# Tuning a nanobody against a DUF488 domain-containing protein

The starting design was a 121-residue nanobody (VHH) that sat with all three CDRs against a patch of helices and loops on its target, a DUF488 domain-containing protein. Every structure and binding outcome here was computed, and none was measured in an experiment.

Target sequence: MNIQCKRVYDPKSESDGYRVLVDRLWPRGIKKTDLALDEWDKTVSPSTELRKLFHAEQIDFAHFSELYREELASHKDEGERLAKIARQQTLTLLYSAKNSQQNHAIVLAQWLRTL

Starting design: QGQLVESGGGLVQPGGSLRLSCADAGDNFRIILEAWYRQAPGKERELVARIYDNGGINYADFVKGRFTISRDNAKSTLYLQMNSLKPEDTAMYYCARLQRLLSRGSYGFYWGQGTRVTVSA

Predicted structure:
């Protein structure tokens, strides 16, 4: 299973395989015609409430991750669909967050590997 | 919805100590974290200390080992032990709590009304 996380602002590579945007909102400053993606999956994105708490620094990344996994448990069917894709080709989870080490796409990738 | 009530503020000399308490009038189940914030006149509210349901603790840099956050689960009470107080610690101190609500994917963030701490020579 090959899953990578990549900022939407980084250049597309042929090695990206299946490209999925996992933000709830469309990325700032990118025209729809400029972003090559195979799908936009809001279902596996963090809830608006959880994203706001983390962005406002009212919870740390460890607790954000714990709560996000609780949300993801309600979407196991969608997770299994993405995991099946990741067994067939590279799955690239696209995100817009500035912190490449502590973002929801990292948590989502880890969770998908458990399926 | 819980109601947070702070107490223990007051006037103290530099170098003195105070212990702040924050009590909840309702059930405290589903708590994710609790925290102390402070706001000095003309300044923005800032984090002092935070304690998580797993026991993790964060302190603001200005605390420098002078304050200790703790929770007594049996009494449903959050504490802030403040030692070596300085005039710059003068502020309104607020208790805050983040908890899971009964609705799926819902969270509540609650503030107390505050307790005043004055550190004066």
């Amino acid at each position: 299973m090959n899953i990578q996380c990549k900022r939407v602002y980084d250049p597309k590579s042929e090695s990206d395989g299946y490209r999925v945007l996992v933000d709830r909102l469309w990325p700032r400053g990118i025209k729809k015609t400029d972003l090559a993606l195979d799908e936009w999956d809001k279902t596996v994105s963090p809830s608006t409430e959880l994203r706001k708490l983390f962005h406002a620094e009212q919870i740390d990344f460890a607790h954000f991750s714990e709560l996000y996994r609780e949300e993801l448990a309600s979407h196991k069917d969608e997770g299994e669909r993405l995991a099946k894709i990741a067994r067939q080709q590279t799955l690239t989870l696209l995100y817009s967050a500035k912190n490449s080490q502590q973002n929801h796409a990292i948590v989502l990738a880890q969770w998908l590997r458990t399926l | 919805q819980g109601q947070l009530v702070e107490s223990g503020g007051g006037l103290v000399q530099p170098g003195g100590s105070l212990r702040l308490s924050c009590a909840d009038a309702g059930d405290n189940f589903r708590i994710i974290l609790e925290a102390w914030y402070r706001q000095a006149p003309g300044k923005e509210r800032e984090l002092v200390a935070r304690i998580y349901d797993n026991g993790g603790i964060n302190y603001a840099d200005f605390v420098k080992g002078r304050f200790t956050i703790s929770r007594d689960n049996a009494k449903s009470t959050l504490y802030l032990q403040m030692n070596s107080l300085k005039p710059e610690d003068t502020a309104m101190y607020y208790c805050a709590r983040l908890q899971r609500l009964l609705s799926r994917g819902s969270y509540g963030f609650y503030w107390g009304q505050g307790t005043r701490v004055t550190v004066s020579a």

Numbering is sequential along each chain and follows no antibody scheme. In CDR1, Ile32 and Leu33 rested on target Leu67 and Ile59, respectively. In CDR2, Arg50 and Tyr52 hydrogen-bonded to the target backbone at Glu57 and Asp60, while Asp53 bonded to target His63, close to the like-charged Glu66. In CDR3, Leu98 met target Leu53, Arg100 formed a salt bridge with target Glu70, and Phe109 leaned on target Gln58. Binder Tyr107 lay against target Glu49, Leu50, Leu53 and Leu67 and hydrogen-bonded to Glu71.

Each mutant was built on the best design so far, called the template.

## 1. N58Q+R104L

With N58Q+R104L, the binder ranked above the starting design in predicted binding. Position 58 in CDR2 had no lasting target contact as either asparagine or glutamine. In CDR3, Arg104 had none either, but Leu104 settled against target Glu71, and the backbone of neighbouring Gly105 gained a hydrogen bond to target Ser47.

Leucine may have helped seat the loop by covering the nonpolar stem of the glutamate, although neither substitution was tried alone. Both were carried forward.

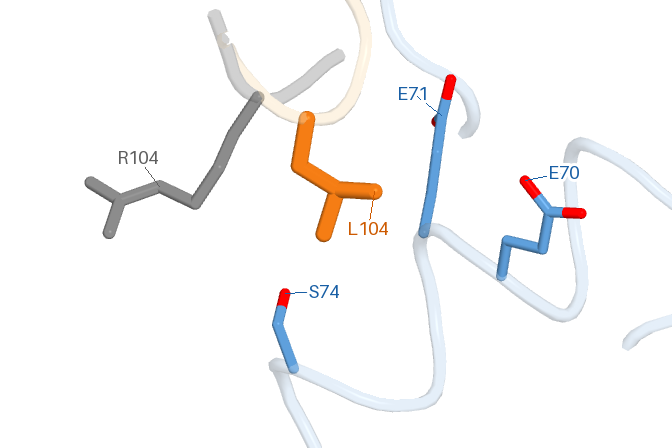
R104L near target Glu70, Glu71 and Ser74, with the old side chain in gray, the new one in orange and target residues in blue. Only one of the repeated predictions is pictured each time, with dashes for its possible hydrogen bonds; the text counts only contacts that most of the models share.

## 2. S106K

S106K in CDR3 made what was predicted to be a far poorer binder than the template. Ser106 had only grazed target Glu49, and the lysine mutant could not be placed reliably on the target. A positive charge beside a glutamate looks attractive on paper, and the faint original contact did not explain such a large drop. Ser106 stayed.

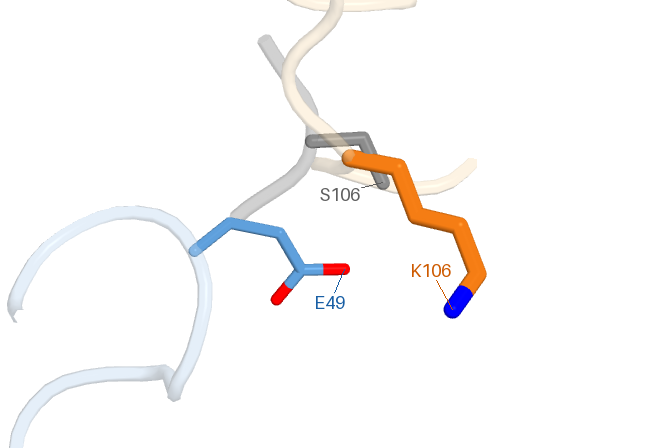
S106K beside target Glu49.

## 3. L104R+G105R

On making L104R+G105R, predicted binding went down sharply. In the template's CDR3, Leu104 had rested on target Glu71 and the Gly105 backbone had bonded to target Ser47. The mutant had no dependable bound arrangement.

Arg104 had been accommodated in the starting design, so suspicion falls on replacing the small, flexible glycine, though this pair did not isolate it. Neither change was kept.

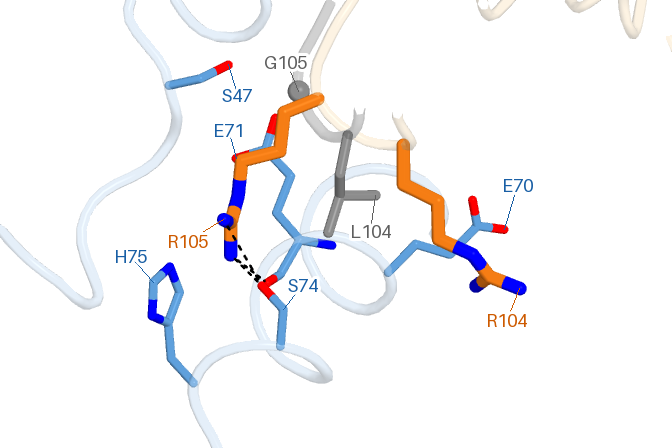
L104R+G105R with target Ser47, Glu70, Glu71, Ser74 and His75.

## 4. I32Y+Y52K

Relative to the template, I32Y+Y52K greatly weakened the modelled association. Ile32 in CDR1 had contacted target Leu67, while Tyr52 in CDR2 had covered target Ile59, Asp60 and His63 and bonded to the Asp60 backbone.

No convincing complex emerged afterwards. Tyrosine may have been too bulky at 32, lysine may have been a poor stand-in for a flat ring at 52, or both. The template stood.

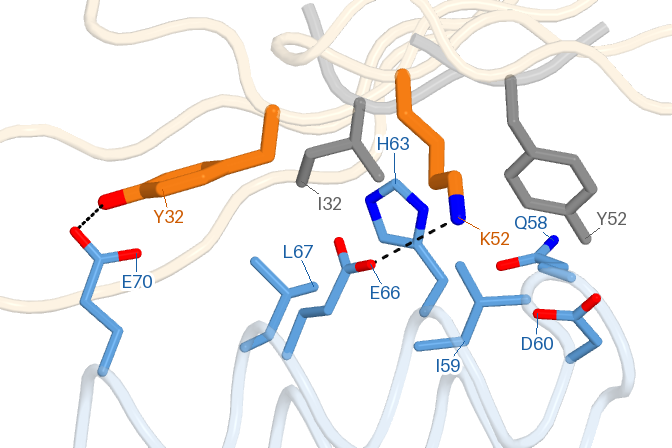
I32Y+Y52K among target residues including Ile59, Asp60, His63 and Leu67.

## 5. R100H

For R100H, the predicted outcome was a large loss of affinity. Arg100 in CDR3 had formed a salt bridge with target Glu70, and with histidine there the binder's placement became uncertain. Histidine is shorter and mostly uncharged at neutral pH, so it probably lacked both the reach and the charge for this acidic helix. Arg100 was retained.

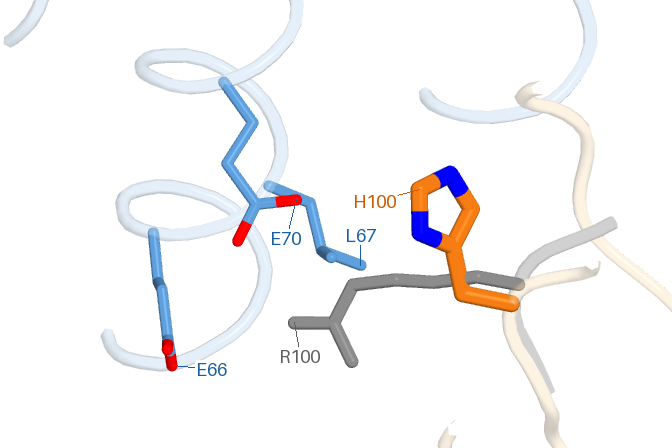
R100H facing target Glu66, Leu67 and Glu70.

## 6. I32M

With I32M, the binder fell far below the template in predicted binding. Ile32 had given CDR1 a hydrophobic contact with target Leu67, whereas the mutant found no well-defined position. Methionine is also hydrophobic, but it is unbranched and more flexible, which suggests that isoleucine's compact shape mattered. The substitution was dropped.

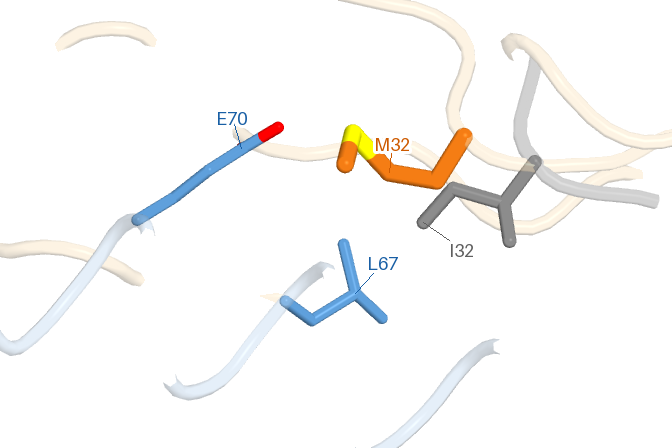
I32M next to target Leu67 and Glu70.

## 7. G105L+F109V

G105L+F109V in CDR3 gave a binder expected to be much poorer than the template. Gly105 had bonded through its backbone to target Ser47, and Phe109 had lain against target Gln58. The mutant's complex was too uncertain to read contacts from.

Leucine could have distorted the loop, and valine has much less reach than phenylalanine, but their effects could not be separated. Both were discarded.

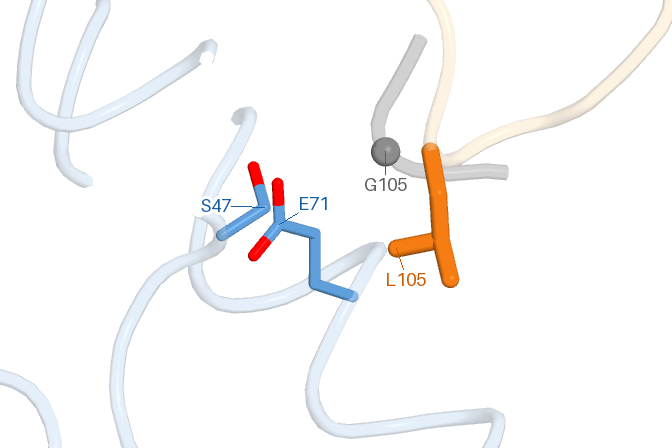
G105L with target Ser47 and Glu71.

## 8. L33Y+G56V

Predicted binding went up with L33Y+G56V. In CDR1, Leu33 had touched target Ile59. Tyr33 kept that contact, extended onto target Gln58 and hydrogen-bonded to its backbone. In CDR2, Gly56 had made no stable contact, and Val56 just brushed target His63. Elsewhere, binder Arg50 lost its bond to the target Glu57 backbone, and binder Phe109 eased off target Gln58.

Tyrosine plausibly suited this target loop by offering both a ring for packing and a hydroxyl for exposed backbone, though valine may have contributed too. The pair entered the template.

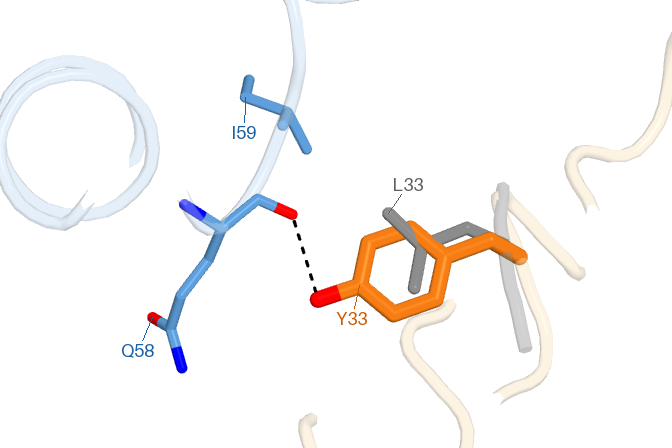
L33Y beside target Gln58 and Ile59.

## 9. Y33T+G105H

Compared with the new template, Y33T+G105H severely weakened the predicted association. Tyr33 in CDR1 had engaged target Gln58 and Ile59, and Gly105 in CDR3 had bonded to target Ser47. No trustworthy binding mode remained.

Threonine was probably too short to do the tyrosine's job, and histidine added bulk where there had been no side chain. Either could have been responsible, and neither was kept.

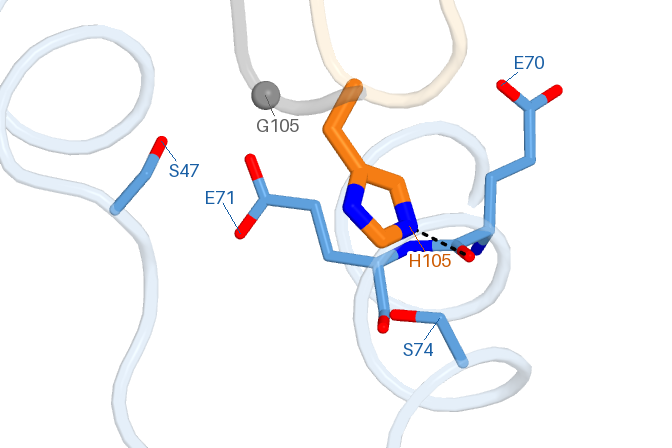
G105H with target Ser47, Glu70, Glu71 and Ser74.

## 10. F109W

The computed outcome for F109W was a steep loss of affinity. By this stage Phe109 in CDR3 only skimmed target Gln58, yet tryptophan left the binder without a reliable fit. That light contact did not account for the result. The larger ring might have disturbed the base of the loop, but that is a guess. Phe109 remained.

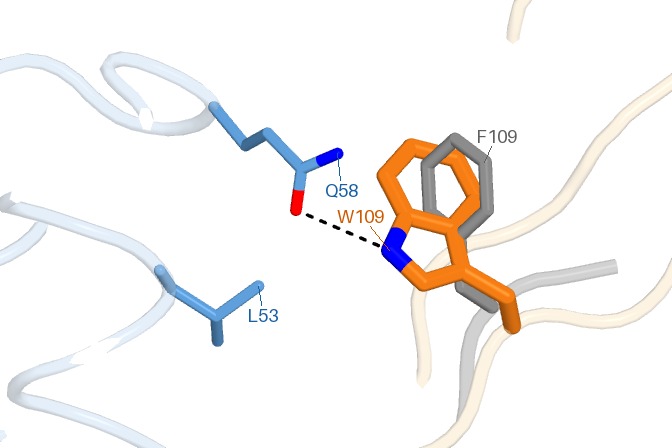
F109W near target Leu53 and Gln58.

## 11. N54D

With N54D, the binder ranked far above the template in predicted binding. Asn54 in CDR2 had hydrogen-bonded to target His63. Asp54 preserved the bond and also packed against that histidine, despite lying near the negative charge of target Glu66. Binder Gln58 gained a hydrogen bond to target Asp60, binder Asp53 was no longer close to target Glu66, and binder Tyr33 lost touch with target Ile59.

A carboxylate is a strong hydrogen-bond acceptor, and this one may have drawn CDR2 into a better position around the histidine without adding bulk. The mutant became the template.

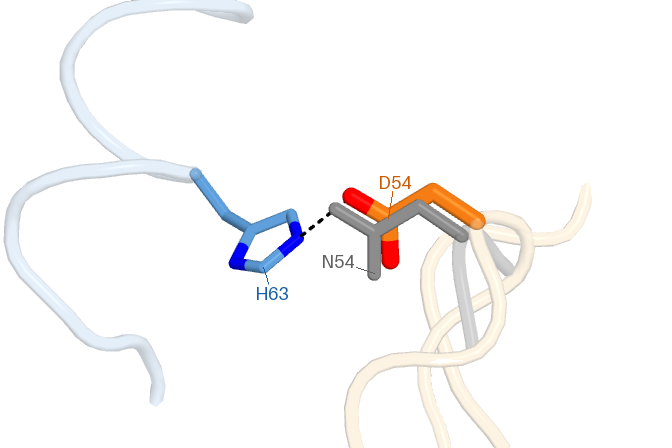
N54D beside target His63.

## 12. R100K+S106R

R100K+S106R in CDR3 produced a binder predicted to be poorer than the template. Arg100 had by now been bridging both target Glu66 and Glu70, whereas Lys100 paired only with Glu70. Arg106, like the serine before it, hardly met target Glu49. Binder Leu104 also lost target Glu71, and binder Gly105 lost its bond to target Ser47.

Arginine's broad guanidinium group probably spans neighbouring carboxylates better than lysine's amine, but the change at 106 could also have unsettled the loop. The pair was set aside.

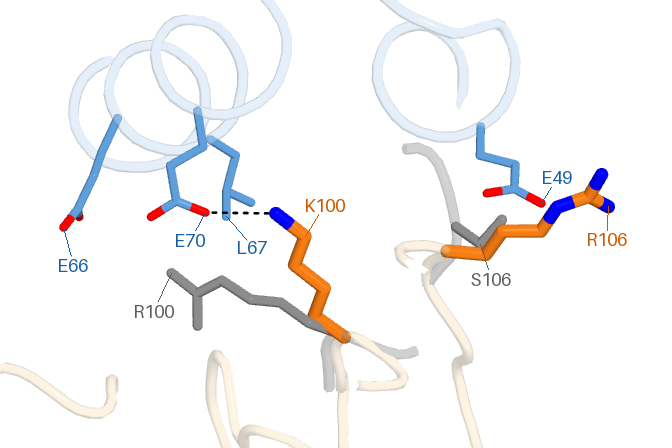
R100K+S106R with target Glu49, Glu66, Leu67 and Glu70.

## 13. Y52F

Relative to the template, Y52F weakened the modelled association. Tyr52 in CDR2 had lain across target Ile59, Asp60 and His63 and bonded to the Asp60 backbone. Phe52 held on to His63 alone, and a new bond from binder Arg50 to the target Gln58 backbone did not make up the difference.

Since only a hydroxyl was removed, its hydrogen bond probably helped hold the ring against the target loop. Tyr52 was kept.

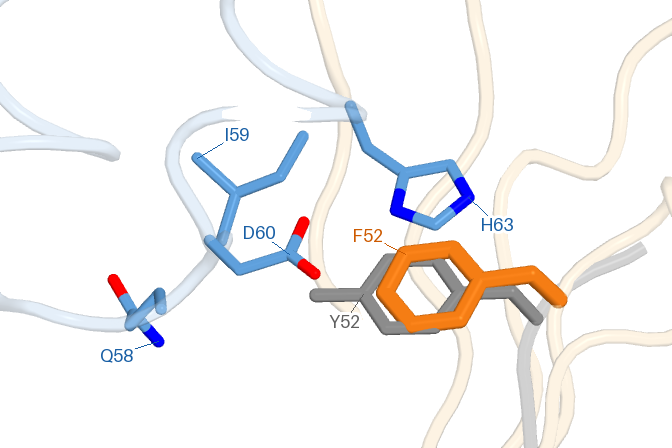
Y52F among target Gln58, Ile59, Asp60 and His63.

## 14. G105F

Expected binding went down with G105F. In CDR3, Phe105 reached target Glu71 and Ser74, but the glycine's backbone bond to target Ser47 disappeared, as did the contact between binder Leu104 and target Glu71.

The ring appeared to displace its own neighbour, gaining less than the loop gave up. This single substitution was direct evidence in favor of Gly105, which stayed.

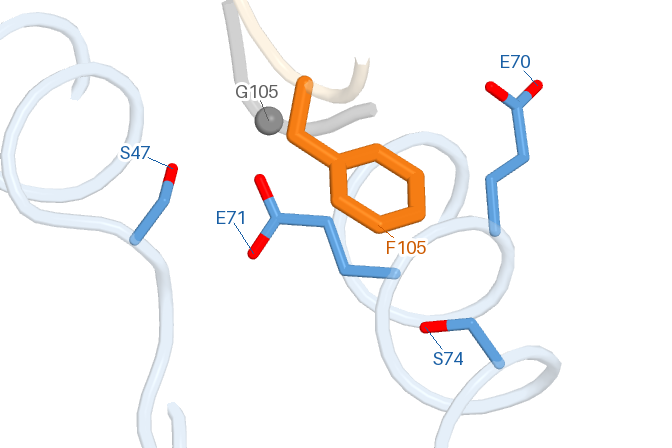
G105F near target Ser47, Glu70, Glu71 and Ser74.

## 15. G105V+S106R

For G105V+S106R, the prediction was a loss of affinity. Val105 in CDR3 pressed against target Ser47 and Glu71 but lacked the glycine's backbone hydrogen bond. Arg106 made the same marginal contact with target Glu49 as serine had. Binder Leu104 came off target Glu71, and binder Tyr52 came off target Ile59.

Even a modest branched side chain may have been too much at 105, although the arginine could share the blame. The template was unchanged.

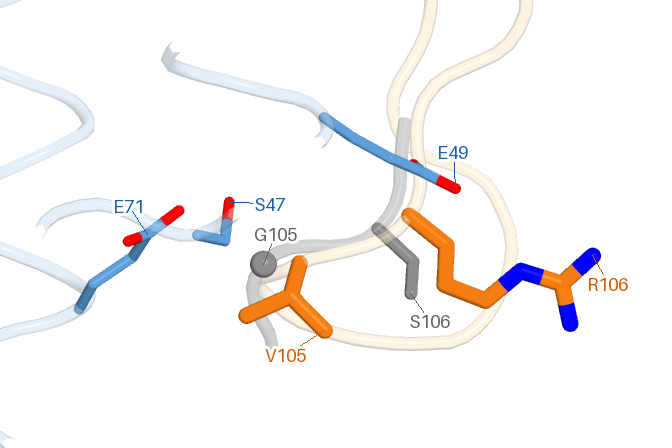
G105V+S106R with target Ser47, Glu49 and Glu71.

## 16. V56T+G105Y

With V56T+G105Y, the binder was predicted to rank below the template. In CDR2, Thr56 rested on target His63, as the similarly shaped Val56 did in the template. In CDR3, Tyr105 lay on target Glu71 and hydrogen-bonded to Ser74, while the bond to target Ser47 and binder Leu104's contact with Glu71 were lost.

The resemblance to G105F points to position 105 as the likelier cause, though V56T was never tried alone. Neither was adopted.

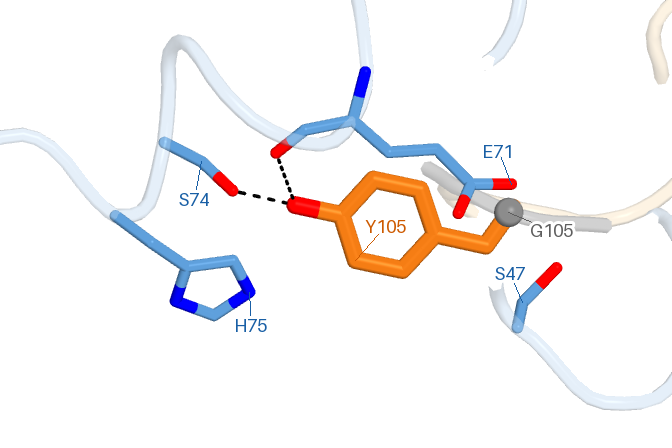
G105Y beside target Ser47, Glu71, Ser74 and His75.

## The resulting design

The best design was mutant 11, carrying L33Y+N54D+G56V+N58Q+R104L. It was predicted to bind far better than the starting design, and its interface was modelled with confidence.

Final sequence: QGQLVESGGGLVQPGGSLRLSCADAGDNFRIIYEAWYRQAPGKERELVARIYDDGVIQYADFVKGRFTISRDNAKSTLYLQMNSLKPEDTAMYYCARLQRLLSLGSYGFYWGQGTRVTVSA

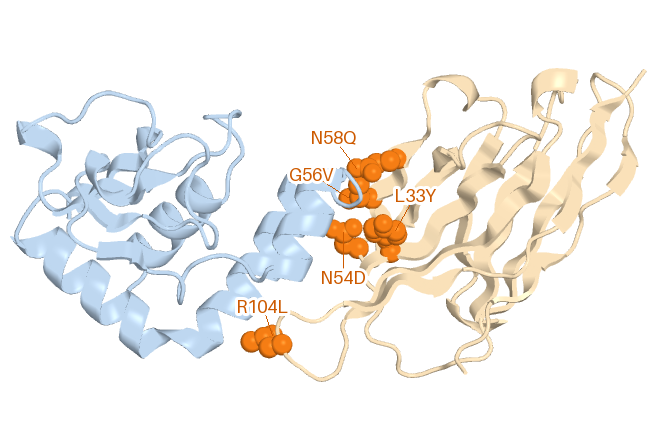
The whole final complex, with the target in pale blue, the binder in pale orange and the side chains that differ from the start as orange spheres.

## What this target wants from a binder

Along the target loop from Gln58 to Asp60, the predictions favored side chains that both pack and hydrogen-bond to backbone, namely binder Tyr33 and Tyr52, with the clearest evidence at 52. Target His63 was best served by aspartate at binder position 54. Binder Val56 and Gln58 added contacts nearby, though their separate value was untested.

On the target helices, the predictions favored branched, hydrophobic Ile32 against target Leu67 and long, positive Arg100 against target Glu66 and Glu70. In CDR3, they favored Leu104 over target Glu70 and Glu71, followed by a glycine at 105 whose backbone could reach target Ser47. Binder Leu98 and Tyr107 covered the leucine-rich patch in both the starting and final designs but were never varied.

The changes to avoid were a side chain at binder position 105, loss of the hydroxyl at 52, methionine at 32, histidine at 100 and tryptophan at 109. Although the site is acidic, every mutant that added positive charge at binder positions 104 to 106 was predicted to bind worse, so a snug fit appeared to matter more there than opposite charge.